Mutating a nanobody against a Bernalvirus minor tail protein

The target is the minor tail protein of Bernalvirus, possibly just one domain of it: MSLKTFKQDPTARLDYPVDWSAYLEPGDSIATATARTDTPGDGFTVEDPVALLEDTTIVWIATNNAALGTYTVSVHIVTVAGREDERSIKIQVTEQ

The starting binder is a nanobody (VHH) of 124 residues: DVQLVESGGGLVHPGGSLRLSCAASGRTDSISQMGWFRQAPGKDREFVAAIFWFSGLSYYADSVQGRFTISRDNDKNSVYLQMNSLKPEDTAVYYCAAGVKPSVSRKEEDFDYWGRGTQVTVSS

The site on the target is mostly strand, taking in Arg13, Leu14, Asp15, Pro17, Ala51, Leu52, Leu53, Thr56, Ile58 and Trp60, along with loop residues Glu47, Asp48 and Pro49. Numbering runs sequentially along each chain, with no antibody scheme. All structures and outcomes here come from a structural model, so treat them as plausible predictions that no experiment has checked. Each mutant is made from the running best and compared with it, beginning with the starting nanobody, which the model cannot place reliably on the target.

The first mutant has threonine in place of Ser32, in the binder's CDR1, and it ranks higher. There is now a credible pose, in which Thr32 rests against the target's Trp60. Threonine keeps the hydroxyl and adds a methyl group, which plausibly suits the broad indole ring, though there is no trustworthy earlier pose to compare. This becomes the running best.

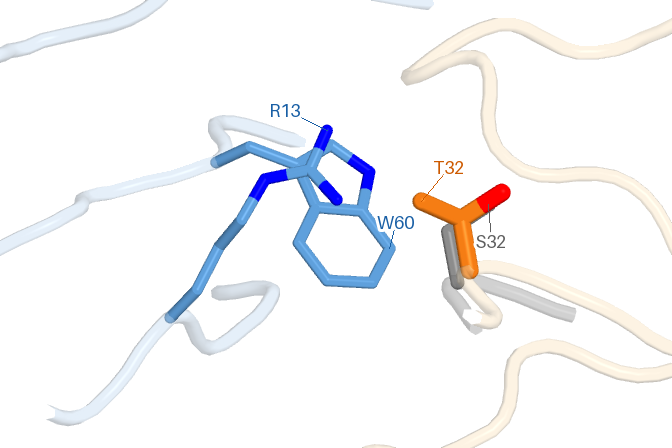
Threonine in place of Ser32 near the target's Arg13 and Trp60, with the old side chain in gray, the new one in orange and target residues in blue. In every panel, a dashed line is a polar contact in that particular model; the description keeps to bonds found in a majority of the models.

With tyrosine in place of Phe54, in CDR2, the score is essentially unchanged. Phenylalanine lies against the target's Leu14 and Trp60 and makes a backbone hydrogen bond to Asp15. Tyrosine keeps the Leu14 contact and the bond but leaves Trp60, so that ring contact seems dispensable. The running best keeps Phe54.

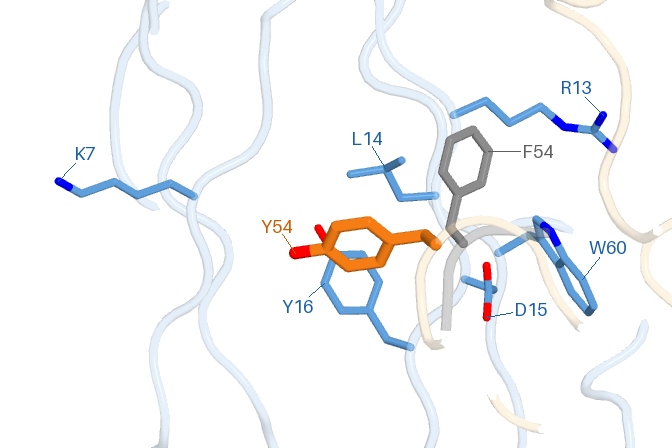
Tyrosine in place of Phe54, with the target's Leu14, Asp15 and Trp60 among the residues drawn.

Isoleucine in place of Ser30, in CDR1, is favored by the calculation. Either residue makes a backbone hydrogen bond to the target's Arg13, so the contacts don't explain the gain. A beta-branched side chain might restrict the loop helpfully, but that is a guess. Ile30 is carried forward.

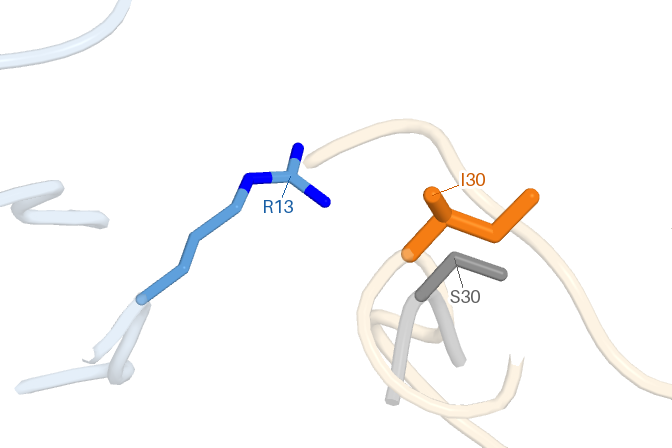
Isoleucine in place of Ser30, beside the target's Arg13.

Putting serine back in place of Thr32 gives a mutant that is inferior by the score. With Ile30 present the pose survives, and serine still touches the target's Trp60. It offers the ring less nonpolar surface, however, which supports the idea that threonine's methyl is useful. Thr32 stays.

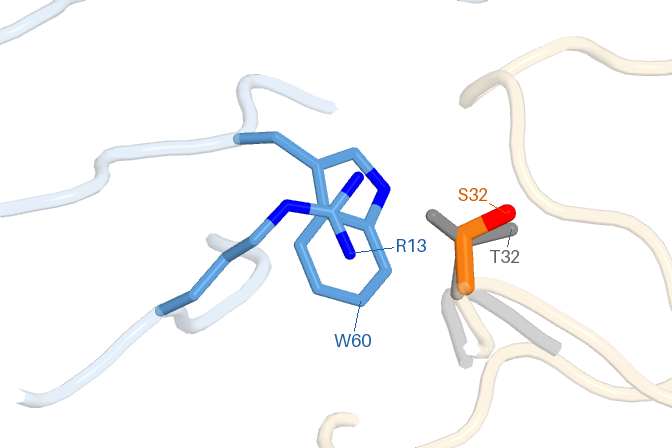
Serine in place of Thr32, with the target's Arg13 and Trp60.

Next comes leucine in place of the binder's Phe52, in CDR2, which ranks higher. Phenylalanine contacts only the target's Ile58, whereas leucine reaches Asp15, Ile58 and Trp60. The binder's Val104 also gains contact with the target's Ala51. The likely reading is that a smaller, more flexible hydrophobe fits between these residues and lets the surfaces close up. Leu52 joins the running best.

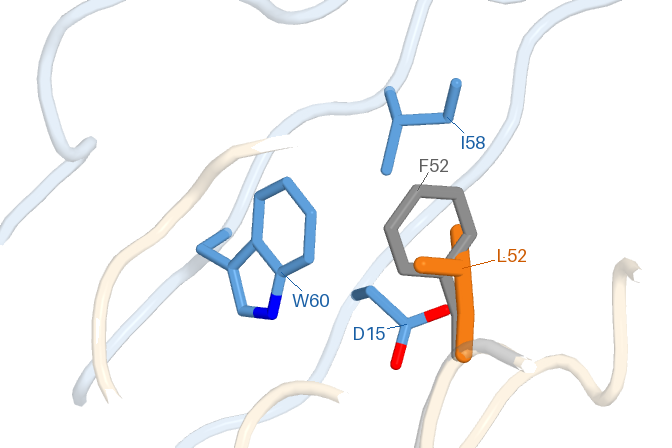
Leucine in place of Phe52, among the target's Asp15, Ile58 and Trp60.

The following mutant combines valine in place of Met34, tyrosine in place of Phe54 and isoleucine in place of Val100, and it is superior by the score. Position 34, in CDR1, has no persistent contact with the target before or after. Position 100, in CDR3, keeps its backbone hydrogen bond to the target's Arg13. At 54, phenylalanine by now lies against the target's Leu14, Asp15 and Tyr16, while tyrosine retains just the Leu14 packing and the backbone bond to Asp15. These contacts don't account for the improvement, and no single mutation can take the credit. Tyrosine alone made no difference earlier, albeit in another background. All three are carried forward.

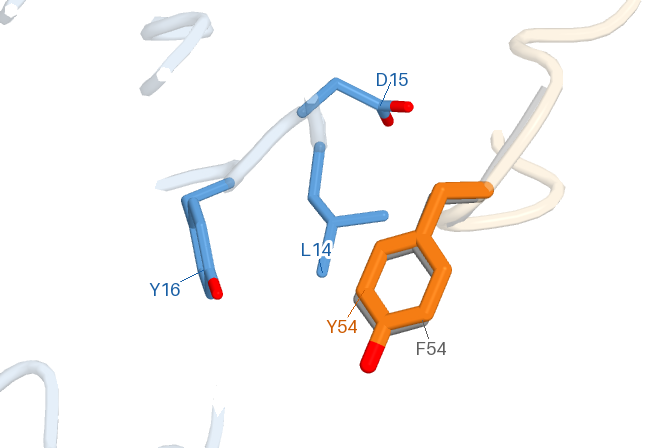
Tyrosine in place of Phe54 within the combined mutant, with the target's Leu14, Asp15 and Tyr16.

Glycine in place of Thr32 is strongly disfavored by the calculation. Where threonine sits against the target's Trp60, glycine only grazes Arg13, Asp15 and Trp60. The order of threonine, serine, then glycine fits a need for some side chain against the indole, and glycine may loosen CDR1 as well. The running best is unchanged.

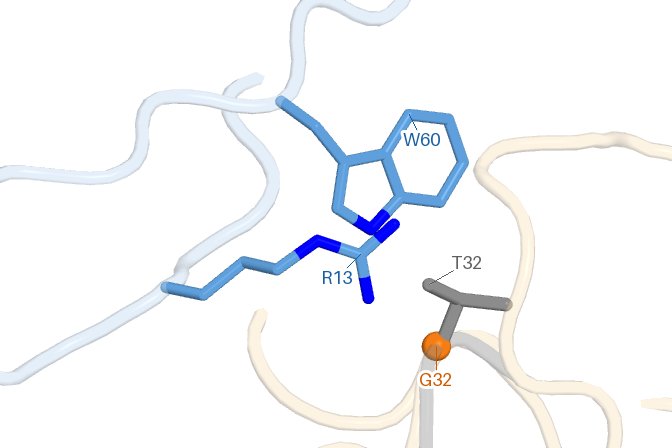
Glycine in place of Thr32, near the target's Arg13 and Trp60.

The mutant with glycine in place of Ile100 ranks lower. The backbone hydrogen bond to the target's Arg13 is present either way, so the contacts give no reason. Perhaps a branched side chain, whether valine or isoleucine, steadies the start of CDR3 in a way glycine cannot. Ile100 is kept.

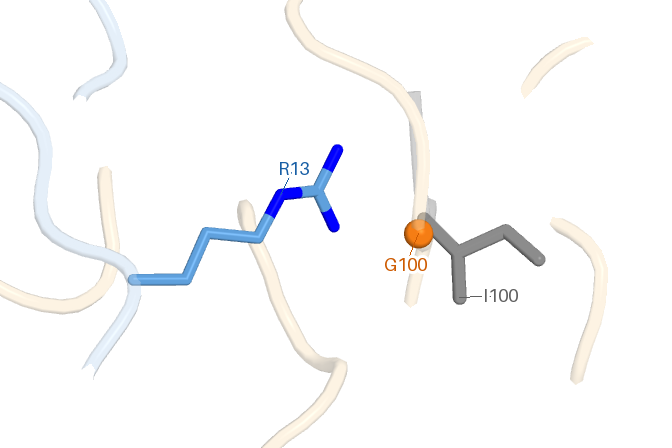
Glycine in place of Ile100, beside the target's Arg13.

Proline in place of Ser55, in CDR2, is far inferior by the score. Serine hydrogen-bonds to the target's Asp15 through both backbone and side chain, and rests on Pro17. With proline, the model no longer finds a dependable pose. Proline has neither an amide hydrogen nor a hydroxyl to offer a carboxylate, and it constrains the turn, any of which could explain the loss. Ser55 remains.

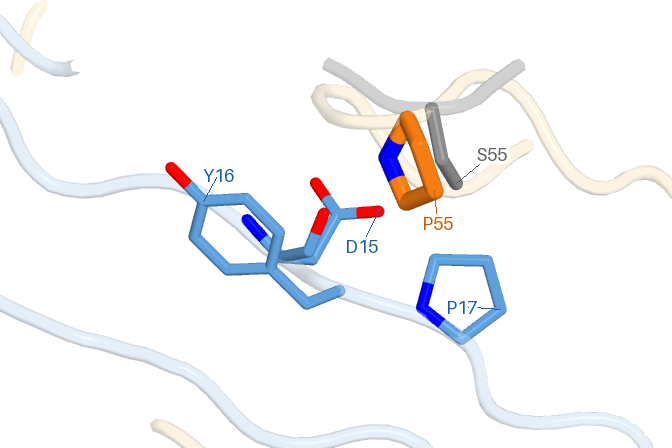
Proline in place of Ser55, laid onto the earlier design's pose, with the target's Asp15, Tyr16 and Pro17.

The calculation disfavors phenylalanine in place of Pro102, in CDR3. Proline sits on the target's Trp60, and phenylalanine keeps that contact while extending to Arg13 and Glu47. Meanwhile the binder's Ile30 and Ile100 both lose their backbone hydrogen bonds to Arg13. The large ring appears to disturb that arginine, at a cost the added packing does not repay. The mutation is dropped.

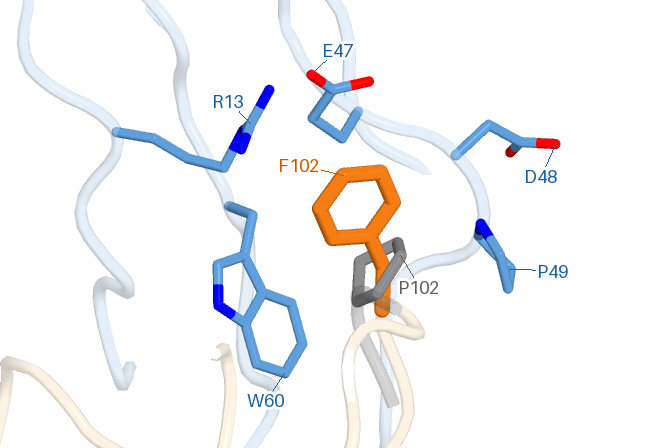
Phenylalanine in place of Pro102, with the target's Arg13, Trp60 and the loop from Glu47 to Pro49.

Histidine in place of Pro102 ranks lower. It goes well beyond proline's contact with the target's Trp60, hydrogen-bonding to Arg13, Glu47 and the backbone of Asp48, and lying against Glu47, Asp48, Pro49 and Trp60. The binder's Leu57 also picks up the target's Pro17, and its Val104 picks up Ile58. But the binder's Leu52 leaves Trp60, and Ile100 again loses its bond to Arg13. Both replacements break that bond and give up proline's rigidity, which suggests that the existing arrangement is worth more than extra contacts with the acidic loop. Pro102 stays.

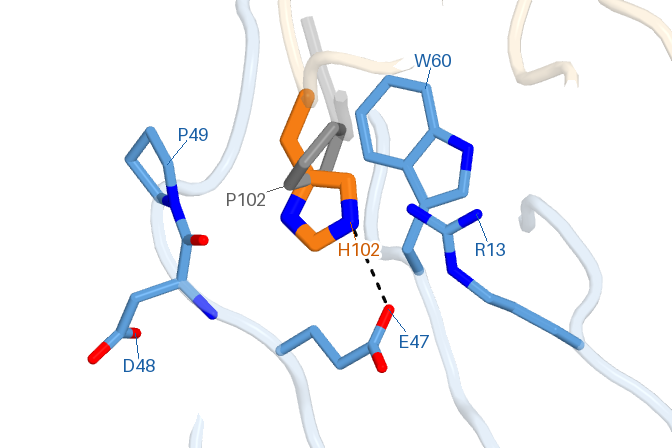
Histidine in place of Pro102, with the target's Arg13, Glu47, Asp48, Pro49 and Trp60.

With tyrosine in place of Lys101, in CDR3, the mutant ranks far lower. Both residues merely brush the target's Arg13, so direct contacts leave the drop unexplained. Lysine may matter to the loop's shape, or its charge may suit a site with several acidic residues. The running best retains it.

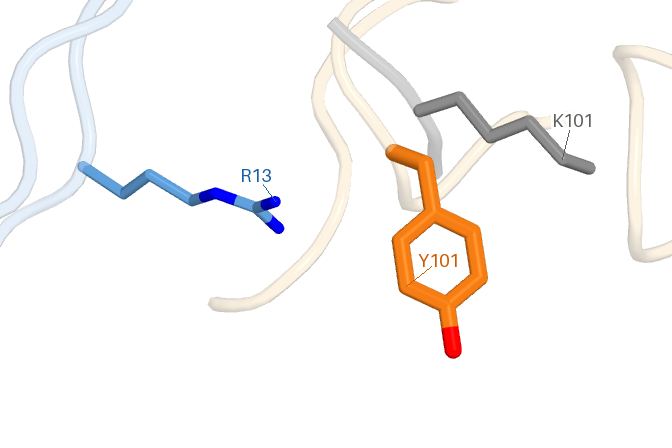
Tyrosine in place of Lys101, near the target's Arg13.

Another mutant carries phenylalanine in place of Thr32, arginine in place of Ser55 and lysine in place of Ser58, and the calculation disfavors it heavily. Beforehand, Thr32 lies on the target's Trp60, Ser55 bonds to Asp15 and touches Pro17, and Ser58 only skims Leu53. Afterward there is no reliable pose to inspect. All three small residues become bulky, so crowding is a reasonable suspicion, but the blame cannot be assigned to any one. None is kept.

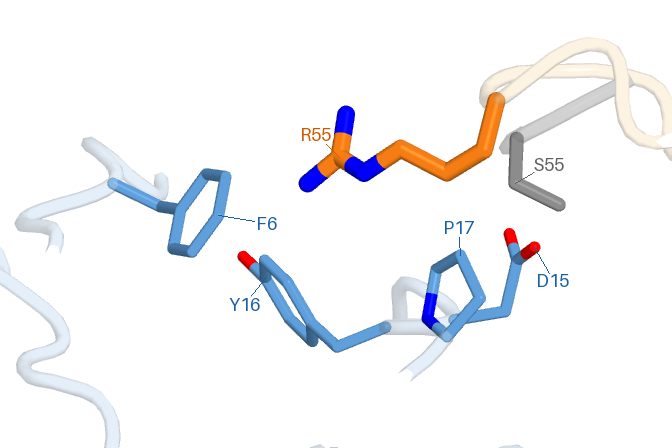
Arginine in place of Ser55 within the combined mutant, with the target's Phe6, Asp15, Tyr16 and Pro17.

Glutamine in place of Ser103, in CDR3, ranks about level with the running best. Each makes only glancing contact with the target's Ala51 and Trp60, and a new contact between the binder's Pro102 and the target's Glu47 brings no evident benefit. This position seems to have room for a longer polar side chain. Ser103 is left as it is.

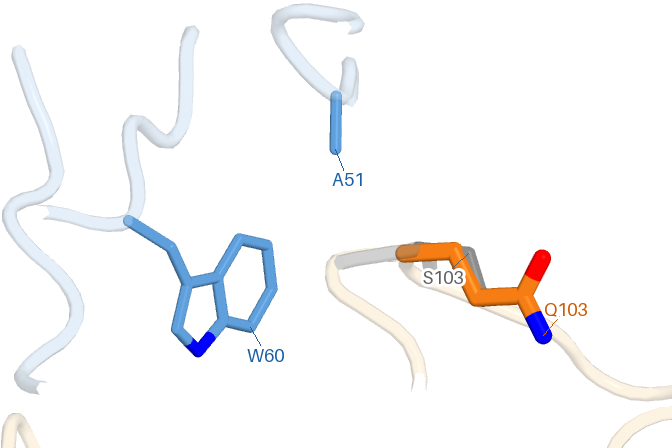
Glutamine in place of Ser103, near the target's Ala51 and Trp60.

By the score, leucine in place of Val104, in CDR3, is much inferior. Valine lies against the target's Ala51 and Leu53, while leucine holds only Ala51. New contacts from the binder's Tyr54 to the target's Tyr16, and from Pro102 to Glu47, do not compensate. Leucine is longer and branches farther out, so it probably fits this patch poorly despite being hydrophobic too. Val104 stays.

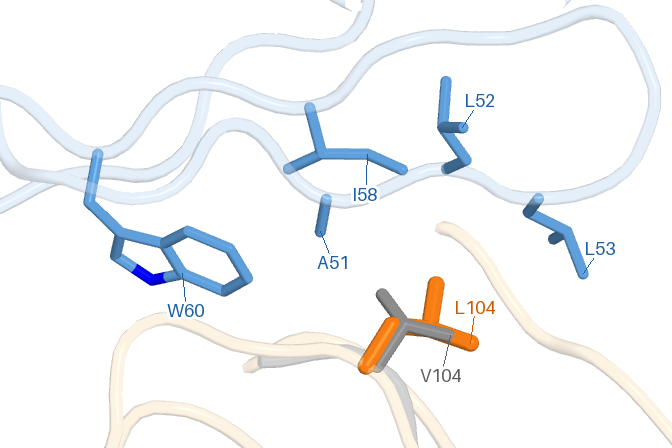
Leucine in place of Val104, with the target's Ala51, Leu52, Leu53, Ile58 and Trp60.

Tryptophan in place of the binder's Leu52 ranks far lower. Leucine nestles among the target's Asp15, Ile58 and Trp60, whereas with tryptophan the model cannot settle on a pose. Leucine beats phenylalanine and tryptophan loses the pose altogether, which points to a space too tight for large rings. Leu52 is retained.

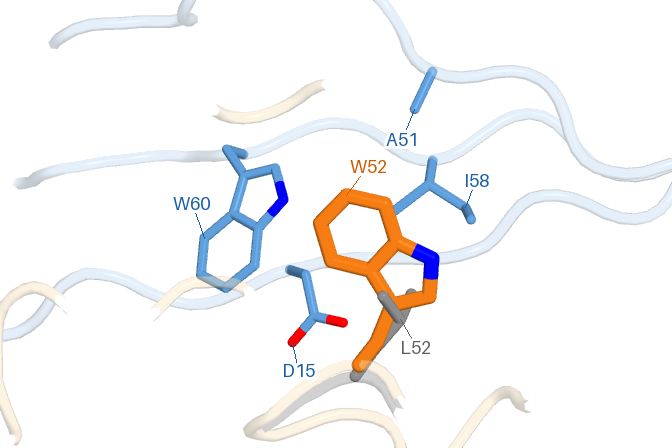
Tryptophan in place of the binder's Leu52, with the target's Asp15, Ala51, Ile58 and Trp60.

The overall best is therefore the design that emerged from the combined mutations at 34, 54 and 100: DVQLVESGGGLVHPGGSLRLSCAASGRTDIITQVGWFRQAPGKDREFVAAILWYSGLSYYADSVQGRFTISRDNDKNSVYLQMNSLKPEDTAVYYCAAGIKPSVSRKEEDFDYWGRGTQVTVSS

It differs from the start by Ile30, Thr32, Val34, Leu52, Tyr54 and Ile100. It ranks far higher than the starting nanobody, although its predicted interface is only moderately confident.

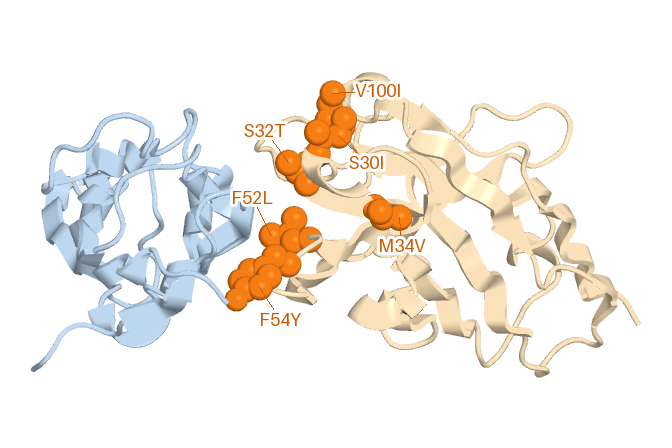
The whole final complex, with the target in pale blue, the binder in pale orange and the side chains that differ from the start as orange spheres.

For this target, the predictions favor compact side chains around its hydrophobic strand surface. The target's Trp60 is met by the binder's Thr32, Leu52 and Pro102, with Leu52 also reaching Ile58. The binder's Val104 covers the target's Ala51 and Leu53, its Leu57 lies on Leu53 and Ile58, and its Tyr59 adds to the Leu53 contact, though those last two binder positions were never varied.

On the polar side, the predictions favor keeping the backbone hydrogen bonds from binder positions 30 and 100 to the target's Arg13, with isoleucine at both, and the bonds from 54 and 55 to Asp15. Position 55 does well with a small hydrogen-bonding serine, and 54 accepts phenylalanine or tyrosine against the target's Leu14. Lys101 is worth keeping despite its slight contact, while 103 takes serine or glutamine. The predictions argue against glycine at 32 or 100, proline at 55, aromatic rings at 52, 101 or 102, and leucine at 104, and against gaining new contacts at the expense of the backbone bonds to Arg13.